Researcher: The target is a bacterial O-acetyl-ADP-ribose deacetylase: MGLQFIKGDITEIKADVIVNAANTELKHGGGVARAILLKGGKIIQEESDKIGWVDLGDFAITSAGNLKAKKIVHIPTIDYKNSKKISYSMLESVLIKVFSWCKENKMKSIALPLLGTGVVGLEKERAKEIIKKVARDFEDLDVMVVEK

The starting minibinder is: QIDYLREIIRKKAEEFKKLIESAKNSKGQGLFQIMHGFQQFPSEVIDLIEDEEQAEKFEKAFDEAWEIVENLYEGNEPLTDDHAKKVLELLDV

In silico complex, binder last:
């Protein structure tokens, strides 16, 4: 159904799941993470603090606060504390985990940024190809890739 | 309680100012450390600001300061004296 590439503000998108480009500490102080926190409200940071840490290659879930979503999935792309960044292979692996979680939890739509293409420095076209590759196996999930 | 909150805000502002000064004319590593510091700031500072108008003003200044640093890092450009001055002025609230 579908995979769409959209220009826009991810915090304004209506979807069952919105993906945050997080860091491993789940401190939402900059970039997409800060936009999500400001629009969604402090409950997102409060729930994130209870989780505390998420390794590269894994994800965490919080409520969505005031965002037009049921849940936020936090995918860390950067580990500031250990000076590590998500790789292409980790991005593919974590997207499979997240899309599988959506299927298992009856989520019909997901909006995500181009993970790893800002501060982390992954090539945009390569990141898009990974998203396309993974999305093929999840035909019942509507996937929106949101670029500024 | 107010004195406690003021001390936390002051201490964080001093830490951040020191981080900016230490990273002047650097790129890459220094900017990465600044961005890490920025990630810490909202959870420890903004929620402590009781005045909604002042909190909103700080949030806007913080976002502008972040964008300056983020663009420099992504462009592999140094934090010049002018950049540092601008960032410090934005955060002097």
């Amino acid at each position: 159904m579908g995979l769409q590439f959209i220009k826009g503000d991810i915090t304004e998108i209506k979807a069952d799941v919105i993906v945050n480009a997080a860091n491993t500490e789940l401190k939402h102080g900059g970039g997409v993470a800060r936009a999500i926190l400001l629009k969604g409200g402090k409950i997102i940071q409060e729930e994130s603090d209870k989780i505390g840490w998420v390794d590269l290659g894994d994800f965490a879930i919080t409520s969505a606060g005031n965002l037009k979503a049921k849940k936020i999935v936090h995918i860390p792309t950067i580990d500031y504390k250990n000076s590590k960044k998500i790789s292409y292979s980790m991005l593919e692996s974590v997207l499979i985990k997240v899309f599988s979680w959506c299927k298992e939890n009856k989520m019909k739509s997901i909006a995500l940024p181009l993970l790893g293409t800002g501060v982390v420095g992954l090539e945009k076209e390569r990141a898009k190809e990974i998203i396309k590759k993974v999305a093929r196996d999840f035909e019942d999930l509507d996937v929106m890739v949101v670029e500024k | 309680q107010i004195d406690y909150l003021r001390e936390i805000i002051r201490k964080k502002a001093e830490e951040f100012k020191k981080l900016i000064e230490s990273a002047k004319n650097s790129k890459g590593q220094g900017l990465f450390q600044i961005m890490h510091g920025f990630q810490q700031f909202p959870s420890e500072v903004i929620d402590l600001i009781e005045d909604e108008e002042q909190a909103e003003k700080f949030e806007k200044a913080f976002d502008e300061a972040w964008e300056i640093v983020e663009n420099l890092y992504e462009g592999n450009e140094p934090l010049t004296d002018d950049h540092a001055k601008k960032v410090l002025e934005l955060l002097d609230v």

Modeller: All structures and binding effects here come from computation rather than measurement.

Researcher: Is complex formation favoured or disfavoured by Q39N in the binder?

Modeller: Neither; predicted binding is about the same. On helix 2, Q39 hydrogen-bonds to the target's N23 and the backbone of G29 and G30, and rests against G29 and Y80. The shorter asparagine keeps only the backbone bonds, which may be the ones that matter most. The starting design stays the parent, the best so far.

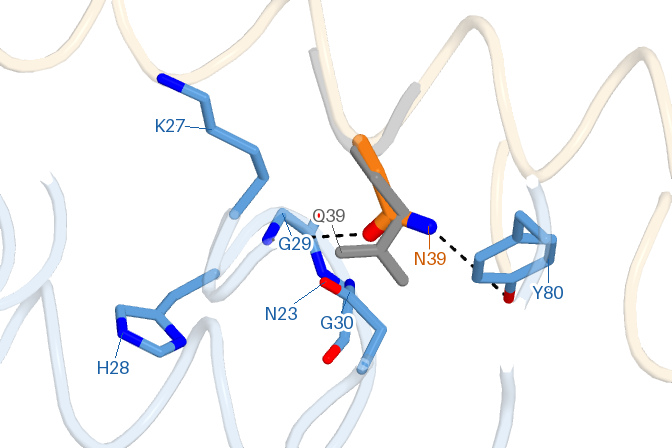
Q39N near target N23, G29, G30 and Y80, with the old side chain gray, the new one orange and target residues blue. Throughout, dashed lines are the polar contacts of just the one model drawn; the text counts only contacts that most of the models share.

Researcher: Are M35L and Q39E together favourable or unfavourable?

Modeller: Favourable, by prediction. L35, also on helix 2, lies against the target's Y80 and V119 as methionine did. E39 retains glutamine's contacts and adds a hydrogen bond to Y80. Carboxylates are good acceptors, which may help, but neither change can take sole credit. Both carry forward.

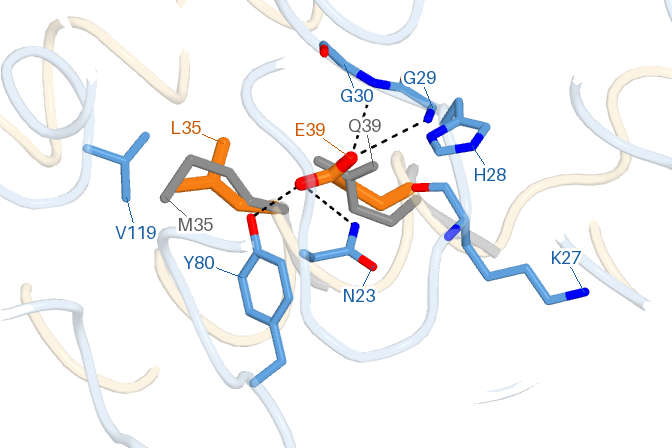
Q39E and M35L with target N23, G29, G30, Y80 and V119.

Researcher: True or false: F32Y, E59D and F62R would favour binding over the parent.

Modeller: False; predicted binding is far worse. In the parent, F32 nestles against the target's I78, Y80 and S83, while E59 and F62 on helix 3 touch its L38 and R34. The variant has no reliable placement. Putting arginine beside R34 could cause repulsion, though that is only an inference.

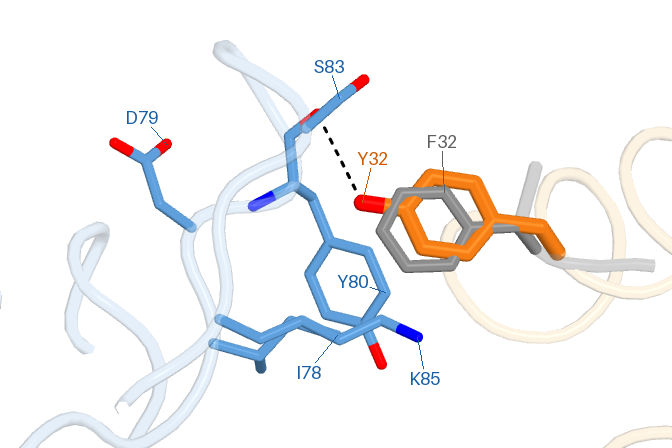
F32Y beside target I78, Y80 and S83.

Researcher: How would you characterise L35R, Q40A and F62M?

Modeller: Greatly impaired binding is predicted, with no settled arrangement. L35R brings charge to a nonpolar contact with target Y80 and V119, Q40A removes the amide that bonds to target E25, and F62M swaps the ring beside target R34 for a flexible chain. Their effects cannot be separated here.

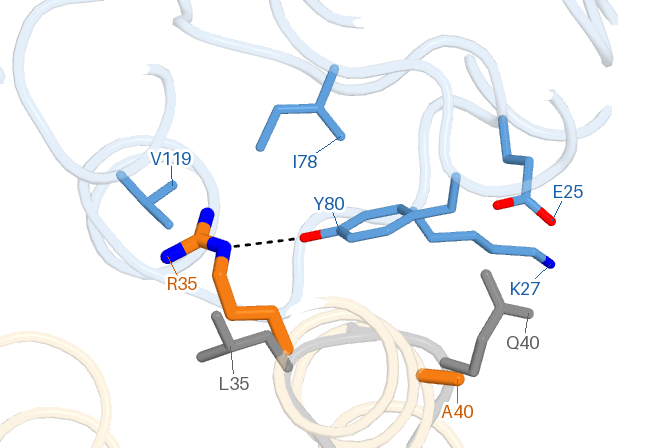
L35R and Q40A with target E25, K27, Y80 and V119.

Researcher: Does E39D raise, lower or preserve binding?

Modeller: It sharply lowers predicted binding, and the docking becomes uncertain. Aspartate keeps the charge but may not reach glutamate's partners on the target: N23, Y80 and the glycine backbone. Equally short asparagine was tolerated in the starting design, so length alone is no explanation. Perhaps a charge here costs too much unless well bonded.

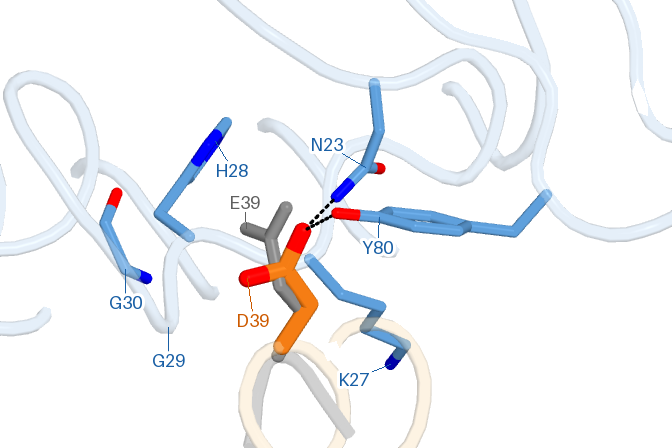
E39D near target N23, G29, G30 and Y80.

Researcher: Do Q29E, E39D and Y73R favour or disfavour the complex?

Modeller: They strongly disfavour it in the prediction, leaving no dependable geometry. The parent's Q29 only grazes target S83, while its Y73 bonds to target K85 and covers V119. E39D alone already does comparable damage, so we learn little about the other two.

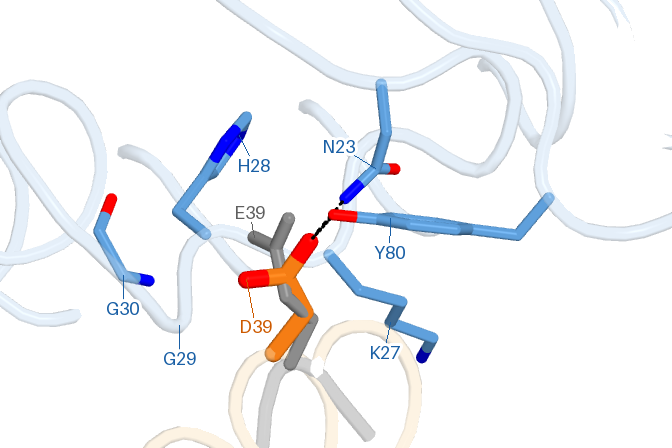
E39D, one of this variant's changes, beside target N23, G29, G30 and Y80.

Researcher: Are H36L and F58Y favourable or unfavourable?

Modeller: Very unfavourable, as modelled, with no clear binding position. The binder's H36 hydrogen-bonds to target E25 and leans on Y80, and leucine cannot make that bond. F58 only brushes target R34, so H36L is the likelier cause, although F58Y could disturb the binder's own packing.

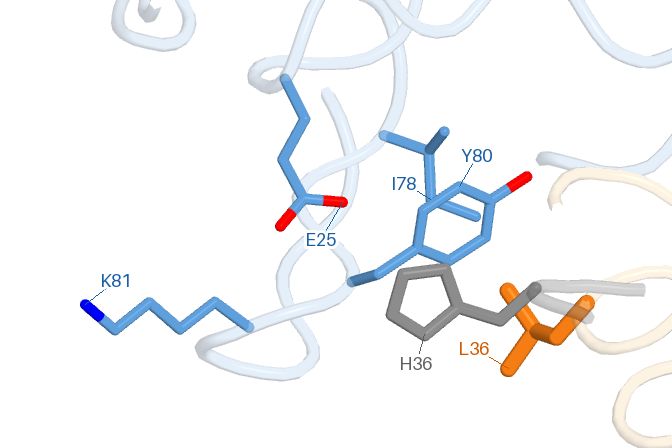
H36L near target E25 and Y80.

Researcher: True or false: E59D and W66Q would favour binding.

Modeller: True, according to the prediction. D59 keeps its contact with target L38 and gains a salt bridge and a backbone hydrogen bond to R34. W66 lay against target G30 and G31; Q66 still touches G30 and bonds to the G31 backbone and R34. Polar partners for that arginine plausibly outweigh the loss of the binder's E39 bond to target Y80 and F62 contact with R34. Both changes join the parent.

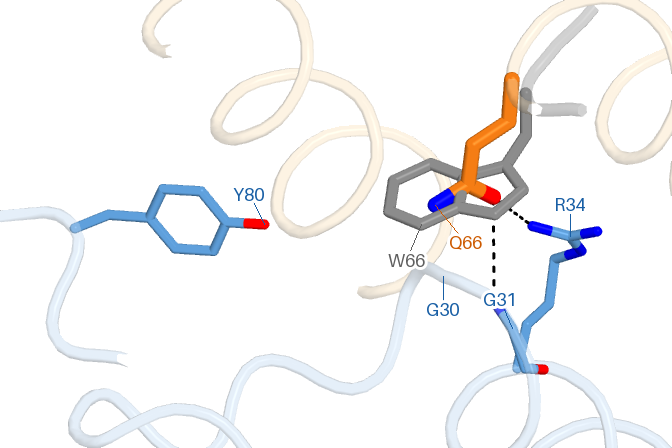
W66Q with target G30, G31 and R34.

Researcher: What is the outcome of R6K, H36R and Q40H?

Modeller: Improved predicted binding. R36 replaces histidine's hydrogen bond to target E25 with a salt bridge and still lies on Y80. H40, like glutamine, bonds to E25 and touches target K27. Position 6, on helix 1, has no lasting target contact either way. The charge pairing is a plausible cause, though it is not isolated. All three are kept.

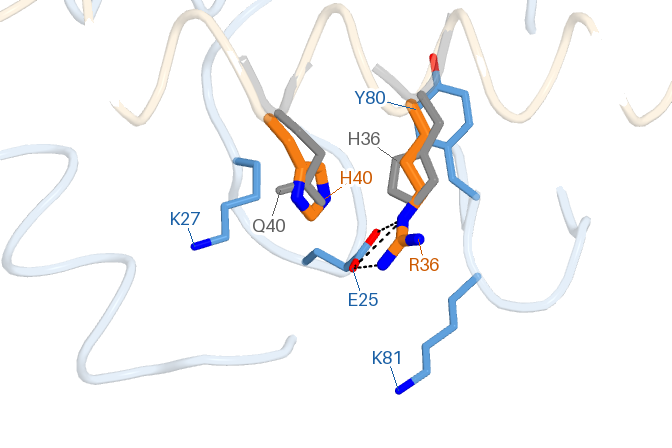
H36R and Q40H with target E25, K27 and Y80.

Researcher: Do L35W, H40D and S43R raise, lower or preserve binding?

Modeller: They lower it greatly in the model, and no convincing complex emerges. Tryptophan may crowd target Y80 and V119, and D40 would face the like-charged target E25. Arginine is much bulkier than S43, which sits against target K27, H28 and Q45. Any of these could be responsible.

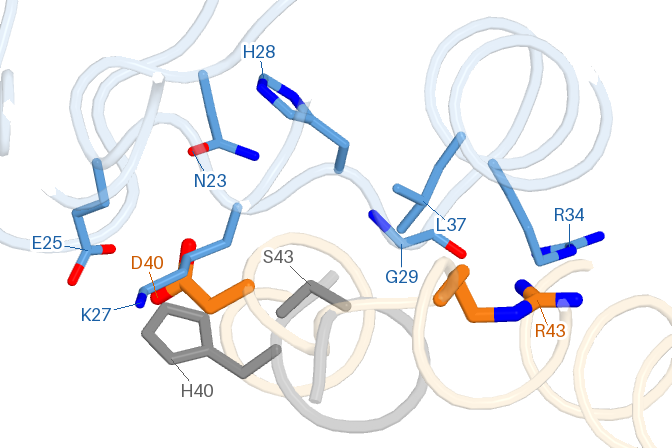
S43R and H40D laid onto the earlier design's pose, near target E25, K27 and H28.

Researcher: Is the complex favoured or disfavoured by L35A and I46T?

Modeller: Heavily disfavoured, the prediction says, with its geometry unresolved. L35 contacts target Y80 and V119, and I46 contacts target R34, L37 and L38. Both replacements are smaller and threonine is more polar, so two hydrophobic patches probably lose cover together.

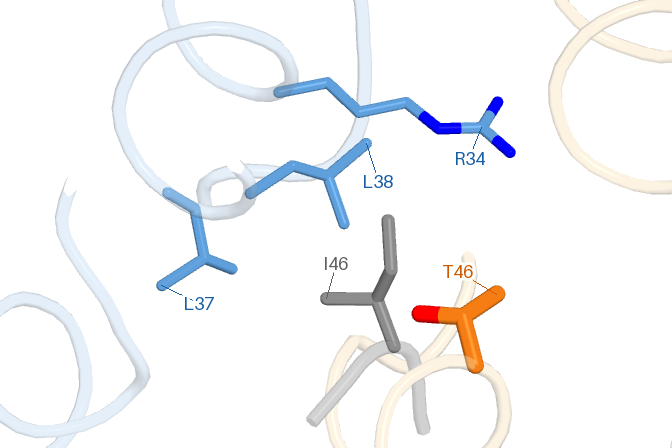
I46T beside target R34, L37 and L38.

Researcher: Are E39L and D63N favourable or unfavourable?

Modeller: Strongly unfavourable for predicted binding. L39 touches target N23 and Y80 but loses the hydrogen bonds to N23, G29 and G30. Neutral N63 gives up the salt bridge to target R34 and hardly reaches it. Both polar anchors go at once, so their shares of the loss are unknown.

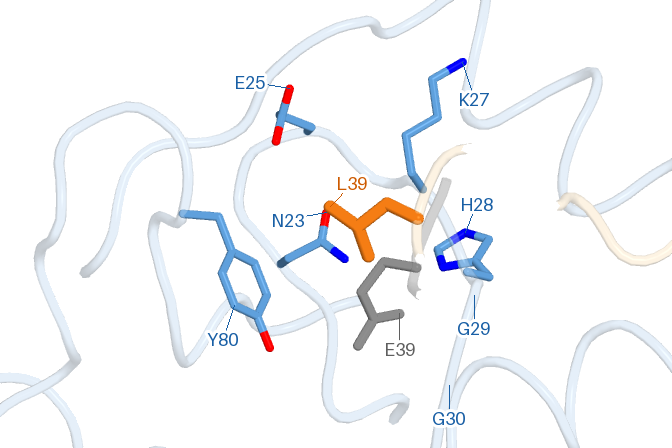
E39L with target N23, G29, G30 and Y80.

Researcher: True or false: F32V, D59W and Q66W would favour binding.

Modeller: False; the computed binding is much poorer. F32 spans target I78, Y80, S83 and K85, whereas valine just skims Y80. W59 rests on target R34 without the salt bridge, and W66 meets target G29 and G30 but drops the hydrogen bond to R34. A new salt bridge between binder D47 and target K42 apparently cannot compensate.

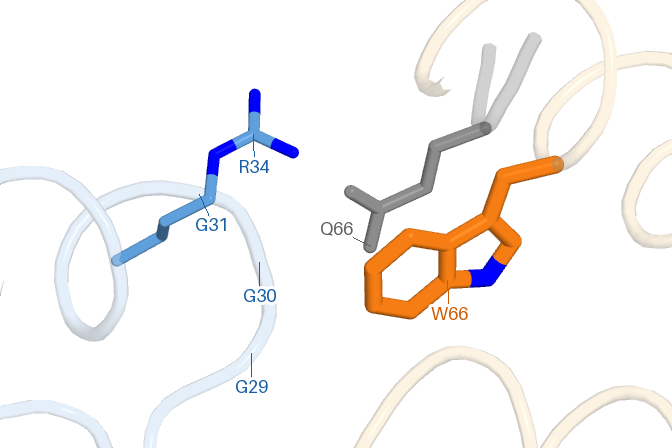
Q66W near target G29, G30 and R34.

Researcher: How would you characterise F32L, L35M and E74D?

Modeller: Impaired binding is expected. L32 holds target Y80 and S83 but loses I78 and K85, while M35 keeps leucine's partners. E74 lies against target G118 and V119 and bonds to the V119 backbone; aspartate scarcely reaches V119. Reduced reach at 32 and 74 seems the likeliest explanation.

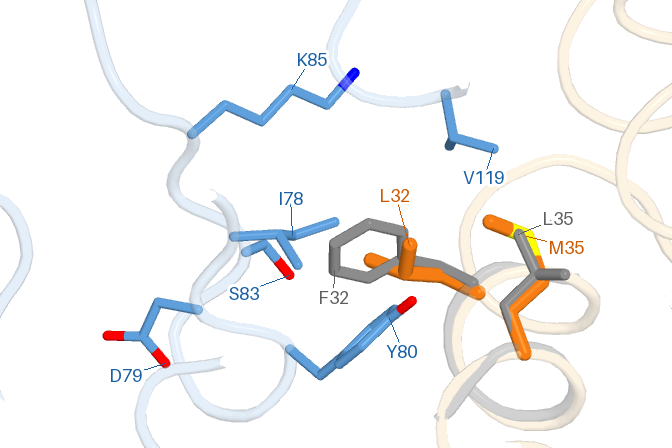
F32L and L35M with target I78, Y80, S83, K85 and V119.

Researcher: Does S43H raise, lower or preserve binding?

Modeller: It lowers predicted binding. Histidine keeps serine's contact with target Q45 but trades K27 and H28 for L37. The binder's E39 also loses its bond to target N23, and its P42 and I46 lose contact with target G29 and R34, respectively. The larger ring seems to nudge helix 2 out of place.

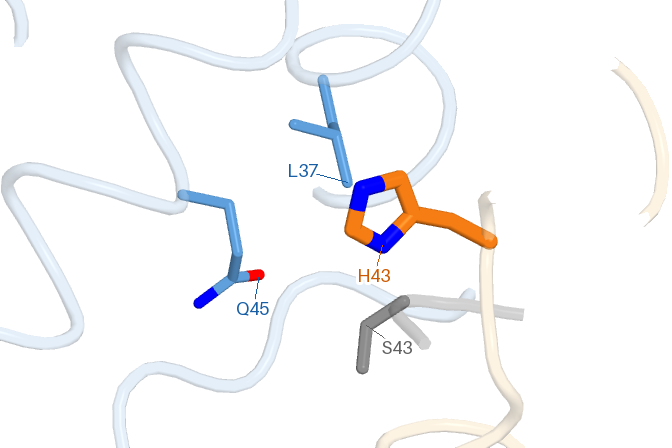
S43H near target L37 and Q45, with the old binder laid onto the new pose.

Researcher: Does F62M favour or disfavour the complex?

Modeller: It is predicted to favour it, and is kept. Methionine lies against target R34 as phenylalanine did. The binder's D59 regains a backbone hydrogen bond to R34, while its S43 loses touch with target Q45. Flexibility may let the arginine settle, though the contacts explain little. The earlier loss with F62M probably came from L35R or Q40A.

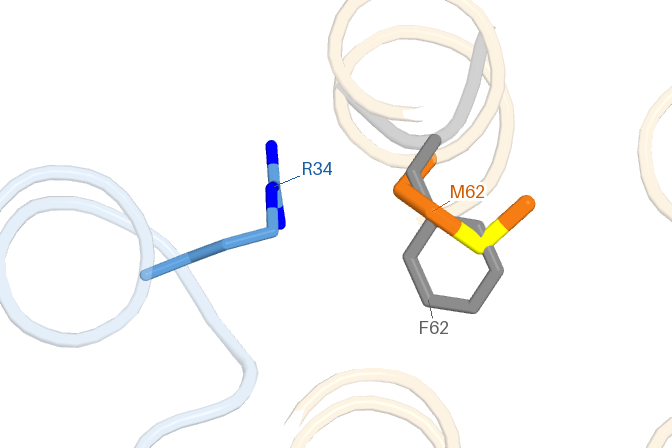
F62M beside target R34.

Researcher: Which design is best overall?

Modeller: This one, predicted to bind far better than the start, with a confidently modelled interface. It carries R6K, M35L, H36R, Q39E, Q40H, E59D, F62M and W66Q: QIDYLKEIIRKKAEEFKKLIESAKNSKGQGLFQILRGFEHFPSEVIDLIEDEEQAEKFDKAMDEAQEIVENLYEGNEPLTDDHAKKVLELLDV

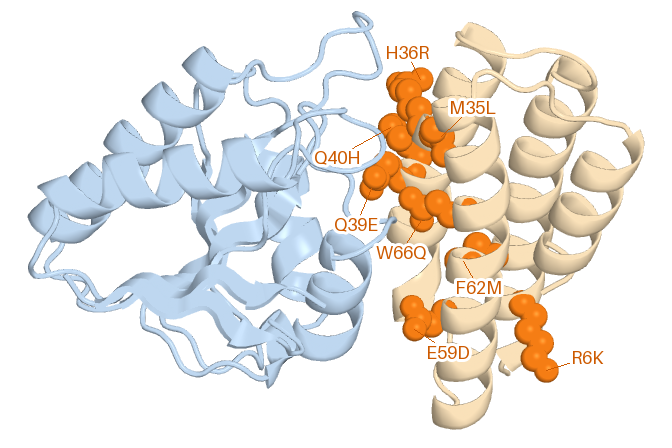
The final complex, with the target pale blue, the binder pale orange and side chains that differ from the start as orange spheres.

Researcher: What does this target want from a binder?

Modeller: On binder helix 2, the predictions favour glutamate at 39 for target N23 and the G29 and G30 backbone, and donors such as R36 and H40 for target E25. They favour hydrophobic cover from F32 and L35 around target Y80 and from I46 on target L37 and L38, with a small residue at 43.

On helix 3, they favour acidic D59 and D63 and flexible M62 around target R34, glutamine at 66, and retaining Y73 and E74 by target V119.

The clearest things to avoid are aspartate at 39 and histidine at 43. Evidence from combined changes also argues against shrinking the hydrophobic contacts, putting charge or great bulk at 35, and taking polar partners away from target E25 or R34.